# Fitting a nanobody to a RelE/ParE family toxin

A proline stands out in this site, just where a strand gives way to a helix, among hydrophobic and charged neighbours. It belongs to our target, a type II toxin-antitoxin system RelE/ParE family toxin from Hyphomicrobiales.

Target sequence: MLFRVRIDPAALRQIDQFATYLRSYSEVFAAEQTERLDRILRLNLGEAPRTWGFFPLIGAPYRAYLFRVGRRTQYWIVYTVDEGTRTVDILSFWNADPESFEL

Starting nanobody: QVQLVESGGGVVQTGDSLMLSCTVSGHTFEFYPLGWFRQTPRKQREFVAAIRLISGNTIYGNSVKGRFTVSRDNAKNMVYLRMNSLKPEDTAVYFCAVDRYVTDPSGSPELYDYWGQGTQVTVSS

Co-folded model of the target and the binder:
């Protein structure tokens, strides 16, 4: 049985900002990436949310999926899993590039 | 308190077009207007259309595919349903609904937390 996936408004705003950024230079690429992201949230995290490990910066109970965009751009999808309610909460979506960590 | 208000219903002729809108007020940031349902005199709620929250992709019920278009204006927190080539069988009360889950916004009215009061659409021969 699938997990129910919901998204925190902060994460949704971060995803909207990401999509807007991509659309500024390619509407087709932006559509491809948002569709990939949608499938990851609905299907991958909905089916087997504990497949991915804990978020390296914080650890348990926060898990992270590394969403890669192109060659060198990557984003953390940070989430938690509640087995009792079978719910996944998507908490944040933010740039994980090595240069971003230096900020 | 989330409140959804549908508008734009009325009496039209077969072949006409009509646009419905749904305004969300008192909306918490966890609830987004994502879908449209309709209820015929037989009292069965039928899925009409939805917008996936992340991709923005649209999903349509088989009976309306190709004729109806759903869209969203995030700045105004509104969802629209443009209905073209209307038929007598499209006569129904149309409801908008919000959902806080991204798992599957279509087909299952029990997944939607909040509903509007509905707007009547009547299509004459």
């Amino acid at each position: 049985m699938l997990f129910r996936v919901r998204i925190d408004p902060a994460a949704l705003r971060q995803i909207d900002q990401f999509a807007t950024y991509l659309r500024s230079y390619s509407e087709v690429f932006a559509a491809e990436q948002t569709e990939r992201l949608d499938r990851i949230l609905r299907l991958n995290l909905g089916e087997a949310p504990r497949t991915w490990g804990f978020f390296p910066l914080i650890g348990a109970p926060y898990r992270a999926y590394l969403f890669r965009v192109g060659r060198r751009t990557q984003y953390w999808i940070v989430y938690t899993v509640d087995e009792g309610t079978r719910t996944v909460d998507i908490l944040s979506f933010w740039n994980a590039d090595p240069e971003s960590f230096e900020l | 308190q989330v409140q959804l208000v549908e508008s734009g219903g009325g009496v039209v002729q077969t072949g006409d077009s009509l646009m419905l809108s749904c305004t969300v007020s008192g909306h918490t940031f966890e609830f987004y207007p994502l879908g449209w349902f309709r209820q015929t005199p037989r009292k069965q709620r039928e899925f009409v259309a939805a917008i996936r929250l992340i991709s923005g992709n649209t999903i349509y019920g088989n009976s309306v595919k190709g004729r109806f278009t759903v869209s969203r204006d995030n700045a105004k927190n509104m969802v629209y349903l443009r209905m073209n080539s209307l038929k007598p069988e499209d006569t129904a009360v149309y409801f908008c609904a919000v959902d806080r889950y991204v798992t599957d916004p279509s087909g299952s009215p029990e997944l939607y937390d909040y509903w509007g009061q509905g707007t009547q659409v009547t299509v004459s021969s």

Nobody has measured binding here; every structure and outcome comes from a model that predicts structures. Numbering is sequential along each chain, with no antibody scheme applied.

The starting nanobody is our current lead. Its CDR2 loop meets the target's helices, while CDR3 lies along the target's Arg4, Val5 and Arg6. All substitutions are in the binder.

## Round 1: Leu53 to Ser

What happens when this CDR2 leucine becomes small and polar?

Prediction: The variant is inferior by the score. Leu53 rests against the target's Leu12, whereas with serine the model cannot place the binder reliably. Losing hydrophobic cover for Leu12 is a plausible cause.

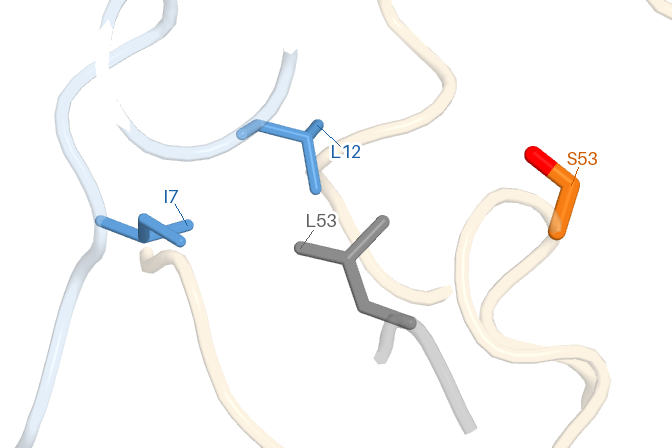
Leu53 to Ser, overlaid on the earlier pose near target Ile7 and Leu12, with the old side chain gray, the new one orange and target residues blue. The close-ups each come from a single predicted structure, whose polar contacts are dashed; only those that persist from model to model count as bonds in the text.

## Round 2: Arg100 to Asp

How does a charge reversal in CDR3 fare?

Prediction: By the score, it is inferior. Arg100 lies near the target's Arg6, so an acid might seem to replace repulsion with attraction. Yet no dependable binding geometry emerges, and the contacts do not say why.

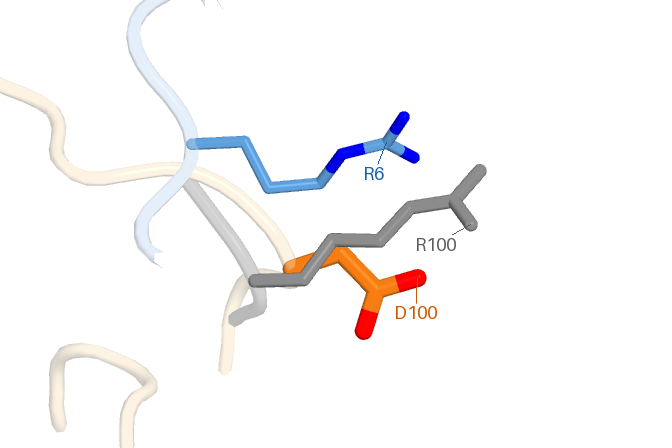
Arg100 to Asp, with target Arg6.

## Round 3: Ser55 to Asn

What does an amide do at this CDR2 position?

Prediction: Asparagine scores as inferior. Ser55 sits against the target's Asp38, and the variant's placement is uncertain. Both side chains can form hydrogen bonds, so the extra bulk may be responsible.

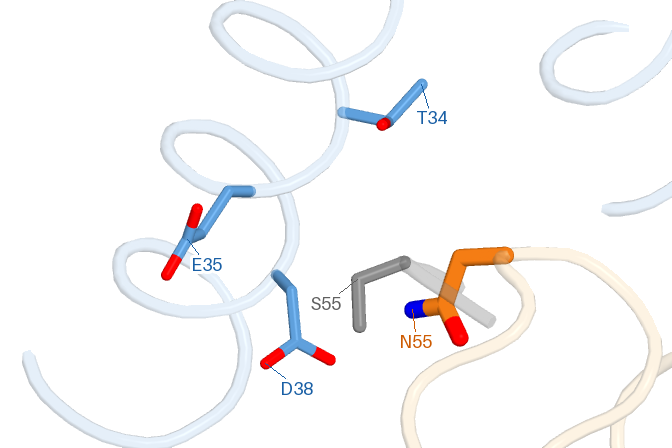
Ser55 to Asn, overlaid on the earlier pose beside target Thr34, Glu35 and Asp38.

## Round 4: Ser55 to Tyr

And an aromatic ring in the same place?

Prediction: This too is inferior by the score, with no trustworthy pose. Tyrosine keeps a hydroxyl but carries it on a large ring, which may not fit where serine meets the target's Asp38.

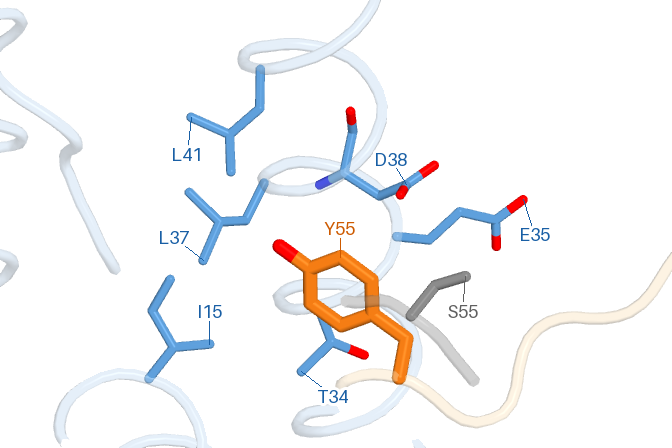
Ser55 to Tyr, overlaid on the earlier pose near target Thr34, Glu35, Leu37 and Asp38.

## Round 5: Val102 to Ile

What difference does one more carbon make in CDR3?

Prediction: Isoleucine is superior by the score and becomes the current lead. Like valine, it packs against the target's Val5 and shares a backbone hydrogen bond with it, but it also reaches target Leu41 and Arg42. Both residues are beta-branched and suit an extended backbone, so the longer one probably adds packing without disturbing that pairing. Elsewhere, binder Asn74 gains a hydrogen bond to target Asp16.

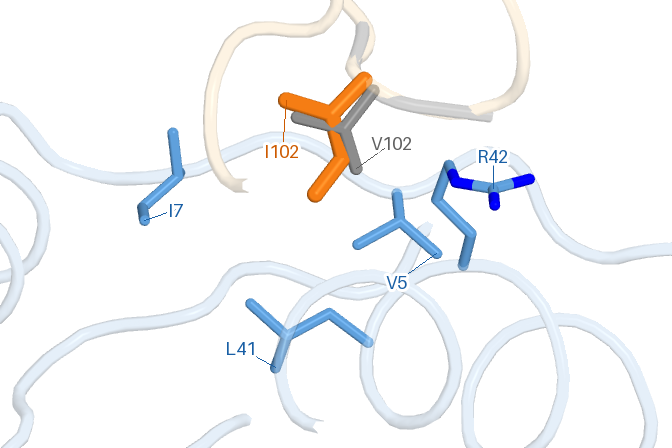
Val102 to Ile, with target Val5, Ile7, Leu41 and Arg42.

## Round 6: Phe29 to Arg

What follows when a CDR1 ring gives way to a positive charge?

Prediction: The score marks it as far inferior. Phe29 leans on the target's Pro9, and with arginine the model finds no convincing arrangement. Proline's nonpolar ring presumably favors a hydrophobic partner.

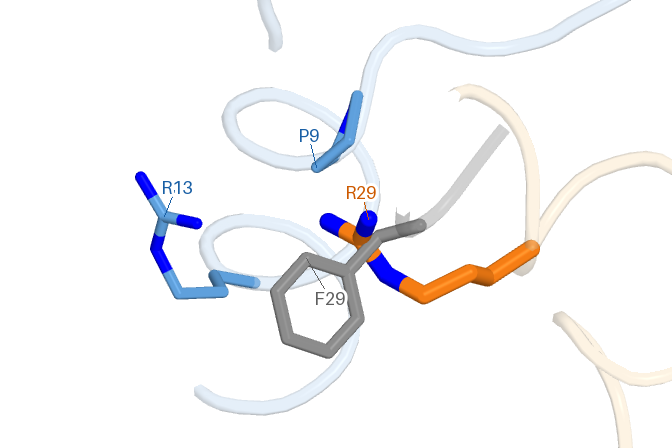
Phe29 to Arg, overlaid on the earlier pose beside target Pro9 and Arg13.

## Round 7: Ile54 to Tyr

How does the design respond to a larger residue here in CDR2?

Prediction: It is far inferior by the score. Ile54 nestles among the target's Ile15, Leu37, Asp38 and Leu41, a mostly hydrophobic patch. The variant cannot be positioned with confidence, which suggests that a rigid ring with a polar tip fits poorly there.

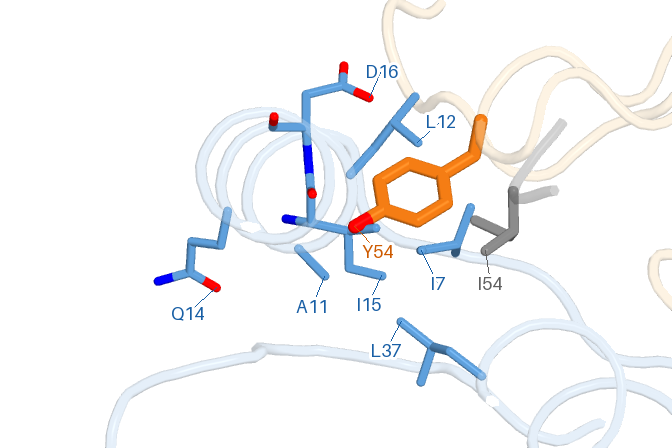
Ile54 to Tyr, overlaid on the earlier pose near target Ile7, Leu12, Ile15 and Leu37.

## Round 8: Ser55 to Thr

What about adding just a methyl group to this serine?

Prediction: Threonine is far inferior by the score. In the current lead, Ser55 touches the target's Glu35 and Asp38, and the variant has no reliable pose. All three replacements are larger than serine, so space is the likeliest constraint.

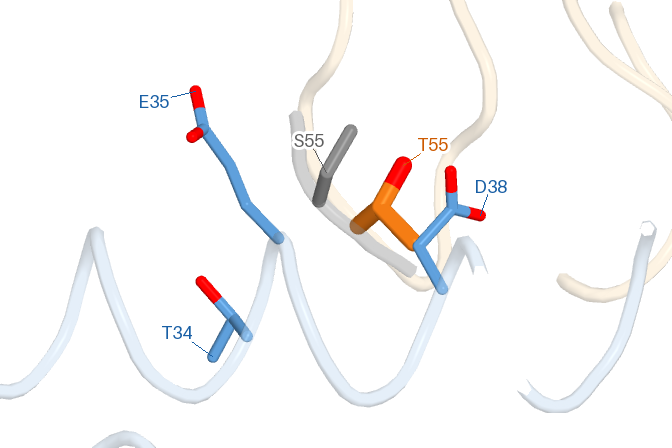
Ser55 to Thr, overlaid on the earlier pose beside target Thr34, Glu35 and Asp38.

## Round 9: Phe29 to Leu, Glu30 to Arg, Asn57 to Lys and Tyr101 to Pro

What do substitutions across all three loops add up to?

Prediction: The score is about level, and the current lead stays. Leu29 keeps the contact with target Pro9. Arg30 leaves Pro9 and forms salt bridges with target Asp8 and Asp89, though it comes near the like charge of Arg6. Lys57, like asparagine, only grazes target Glu35. Binder Arg52 gains salt bridges to target Glu35 and Asp38.

Meanwhile Pro101 retains only Arg6 of tyrosine's three target partners, and binder Ile102 and Thr103 lose their hydrogen bonds to the backbone of target Val5. Gains and losses may cancel, but we cannot separate them.

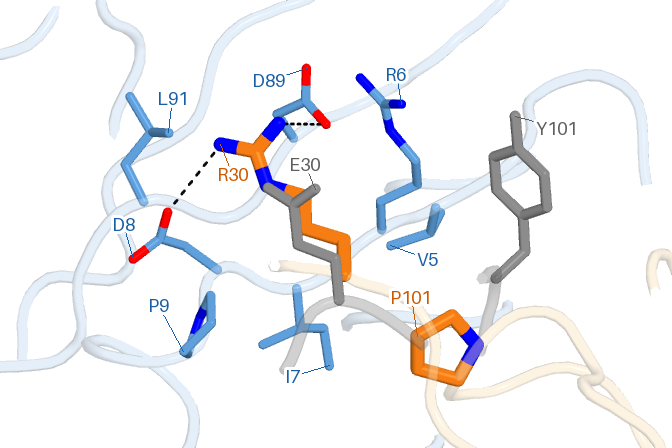
Glu30 to Arg and Tyr101 to Pro, with target Arg6, Asp8, Pro9 and Asp89.

## Round 10: Arg100 to Asp

How does this reversal fare with Ile102 present?

Prediction: Once more it is inferior by the score. Asp100 removes the like-charge pairing with target Arg6, but only brushes Val5 and Arg6 and forms no salt bridge. Binder Phe31 gains contact with target Leu12, while binder Tyr32 loses its packing against Ile7 and Leu12 and its hydrogen bond to Ile7's backbone. Those distant losses may matter more than the charge.

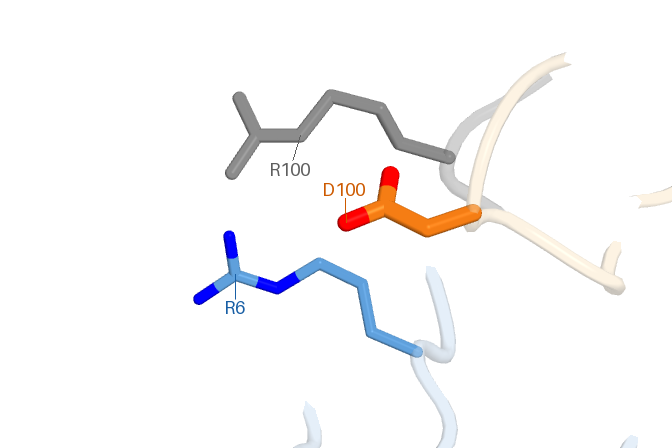
Arg100 to Asp, with target Arg6.

## Round 11: Phe29 to Val, Arg52 to Ala, Arg100 to Lys and Thr103 to Asp

Where does this combination, spanning the three loops, leave us?

Prediction: It is far inferior by the score, and its pose is unresolved. It shrinks the partner of target Pro9, removes a positive charge near target Arg42, keeps one near Arg6, and replaces the threonine that hydrogen-bonds to Val5's backbone. No single substitution can be blamed.

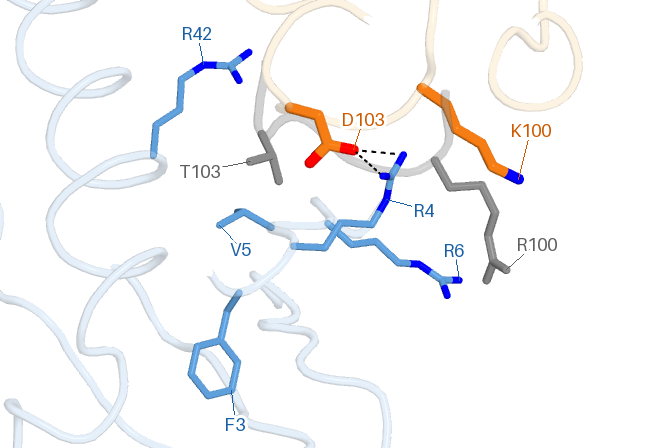
Thr103 to Asp and Arg100 to Lys, with target Arg4, Val5, Arg6 and Arg42.

## Round 12: Thr28 to Ser, Glu30 to Gln, Tyr32 to His and Thr103 to Glu

What comes of three substitutions in CDR1 and one in CDR3?

Prediction: The combination is far superior by the score and becomes the current lead. The binder shifts on the target. Where Thr28 has no steady contact, Ser28 hydrogen-bonds to target Asp16, including through its backbone. Gln30 leaves target Pro9 and lightly touches Ile15, Asp16 and Thr34. His32 keeps tyrosine's contact with target Leu12 but loses those with Ile7. Glu103 trades the hydrogen bond to target Val5 for a salt bridge with Arg4.

Binder His27 now meets target Leu12 and Arg13, and Phe31 meets Ile7. In CDR2, Leu53 releases target Leu12, and Ile54 releases Ile15 and Leu37. CDR1 seems to take over part of the helical surface, with the credit belonging to the whole set.

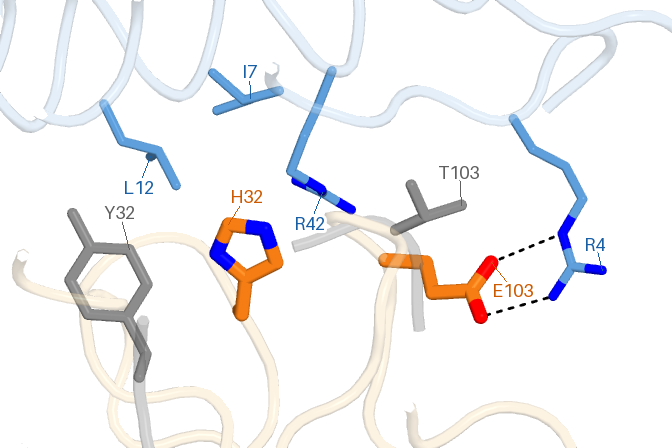
Tyr32 to His and Thr103 to Glu, with the old binder overlaid on the new pose near target Arg4, Ile7, Leu12 and Arg42.

## Round 13: Ile54 to Val

What is the effect of trimming one carbon in CDR2?

Prediction: The score is essentially unchanged, so we keep Ile54. Both residues rest against the target's Thr34, Glu35 and Asp38, suggesting that either compact, branched side chain serves. Binder Tyr101 gains a hydrogen bond to target Arg6, while Arg100 approaches that same positive charge.

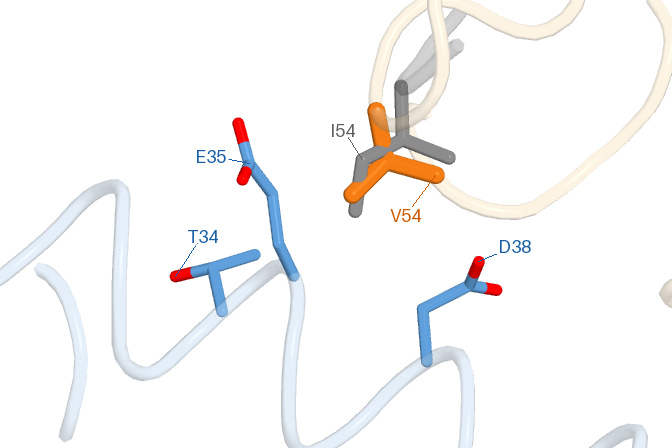
Ile54 to Val, with target Thr34, Glu35 and Asp38.

## Round 14: Glu103 to Gly

What happens when this CDR3 side chain is removed altogether?

Prediction: Glycine is superior by the score and gives us a new current lead. The salt bridge to target Arg4 disappears, and Gly103 merely skims Arg42. Binder Gln30 settles against target Thr34, and Phe31 moves from target Ile7 to Leu41. Glycine's flexibility may let the loops seat better; the salt bridge, at least, is dispensable in the model.

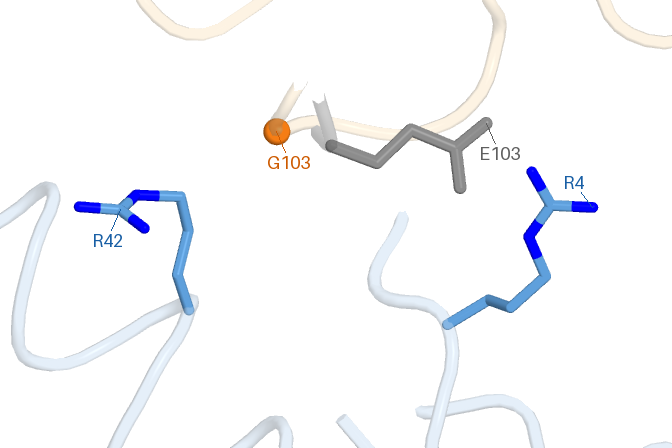
Glu103 to Gly, with target Arg4 and Arg42.

## Round 15: Gly103 to Pro

And if the same position becomes rigid?

Prediction: By the score, proline is far inferior. Even the faint contact with target Arg42 goes, and the pose shifts. Binder His27 loses target Leu12 and Arg13, and Ser28 loses its backbone hydrogen bond to Asp16. A constrained backbone in CDR3 may thus unseat CDR1.

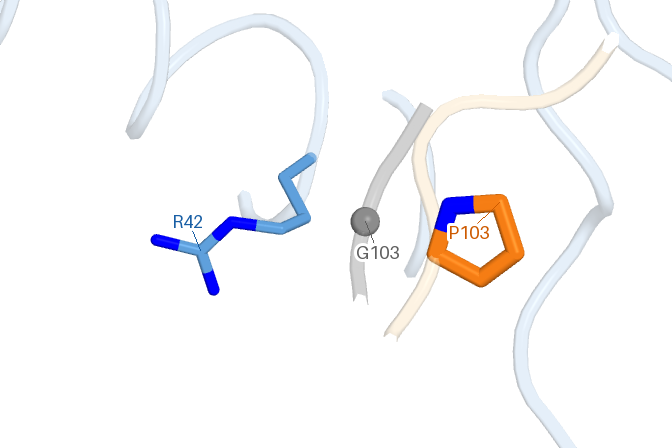
Gly103 to Pro, with target Arg42.

## Round 16: Arg52 to His

How does a shorter, mostly neutral residue do in CDR2?

Prediction: Histidine scores as far inferior. Arg52 forms a salt bridge with target Asp38 and packs against Arg42 despite their like charges. His52 offers only a hydrogen bond to Asp38. Binder Ser28 also loses a hydrogen bond to target Asp16, while Gln30 and Phe31 lose Thr34 and Leu41, respectively. Arginine's reach and charge probably help hold this pose.

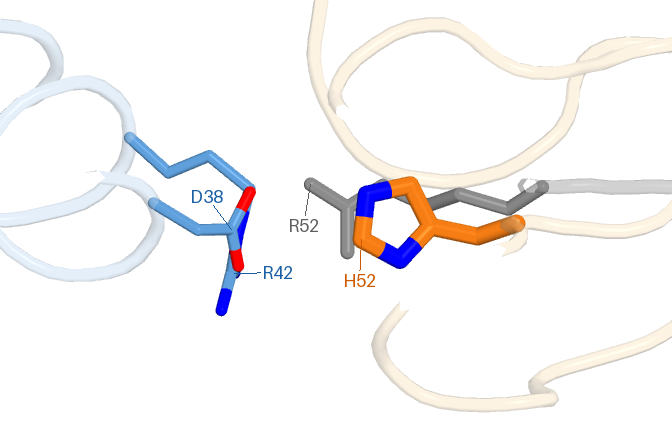
Arg52 to His, with target Asp38 and Arg42.

## Round 17: Arg100 to Ser

What does a small, neutral residue bring to this CDR3 position?

Prediction: The variant is inferior by the score. Arginine only brushes target Val5 and Arg6; serine does likewise and grazes Ile7. Binder Tyr101 even gains packing with Val5 and a hydrogen bond to Arg6, so the contacts leave the result unexplained. Since aspartate is also inferior, Arg100 may support the loop's own shape.

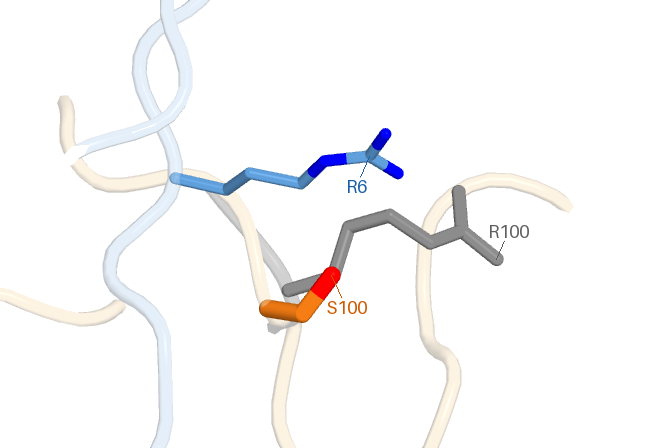
Arg100 to Ser, with target Arg6.

## Round 18: Ile102 to Trp

What does the largest side chain do here in CDR3?

Prediction: Tryptophan is far inferior by the score. Ile102 fits among target Val5, Ile7, Leu41 and Arg42 while pairing with Val5's backbone, and the variant yields no credible pose. The space apparently accommodates one carbon more than valine, but not a double ring.

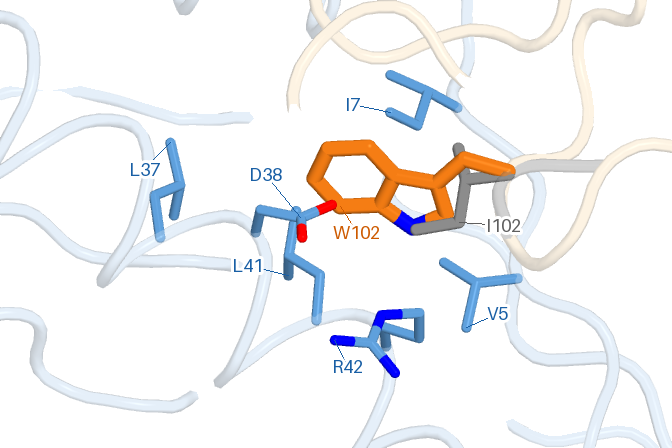
Ile102 to Trp, with target Val5, Ile7, Leu41 and Arg42.

## The final design

The best design is the one from round 14, far superior to the start by the score and with a confidently predicted interface. It carries Thr28 to Ser, Glu30 to Gln, Tyr32 to His, Val102 to Ile and Thr103 to Gly.

Final nanobody: QVQLVESGGGVVQTGDSLMLSCTVSGHSFQFHPLGWFRQTPRKQREFVAAIRLISGNTIYGNSVKGRFTVSRDNAKNMVYLRMNSLKPEDTAVYFCAVDRYIGDPSGSPELYDYWGQGTQVTVSS

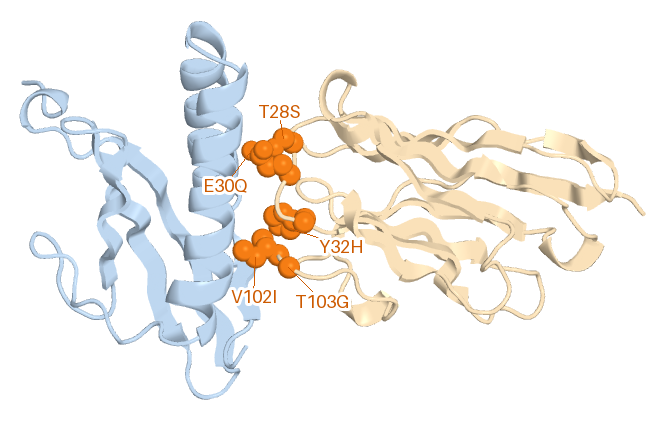
The final complex, with the target pale blue, the binder pale orange and side chains that differ from the start as orange spheres.

## What this target wants

Along the target's strand, the predictions favor a medium-sized, branched hydrophobic residue at binder position 102, pairing with Val5's backbone and reaching Leu41. Binder Tyr101 and Leu111 cover target Arg4, and glycine is the preferred neighbour at 103.

On the helices, the favored design uses CDR1. Ser28 hydrogen-bonds to target Asp16, His27 and the hydrophobic Phe29 cover Leu12, and Phe31 spans Ile15, Thr34, Leu37, Asp38 and Leu41. Gln30 meets target Thr34, and His32 reaches Ile7 on the strand. Several of these positions are never varied alone, so their individual worth is uncertain. In CDR2, the predictions favor arginine at 52, opposite target Asp38, and isoleucine or valine at 54.

They disfavor tryptophan at binder position 102, proline at 103, histidine at 52, and aspartate or serine at 100. In the earlier pose they also disfavor arginine at 29, serine at 53, tyrosine at 54 and every enlargement tried at 55. Overall, the model prefers snug packing and well-placed hydrogen bonds, and the charge of a nearby target residue is an unreliable guide on its own.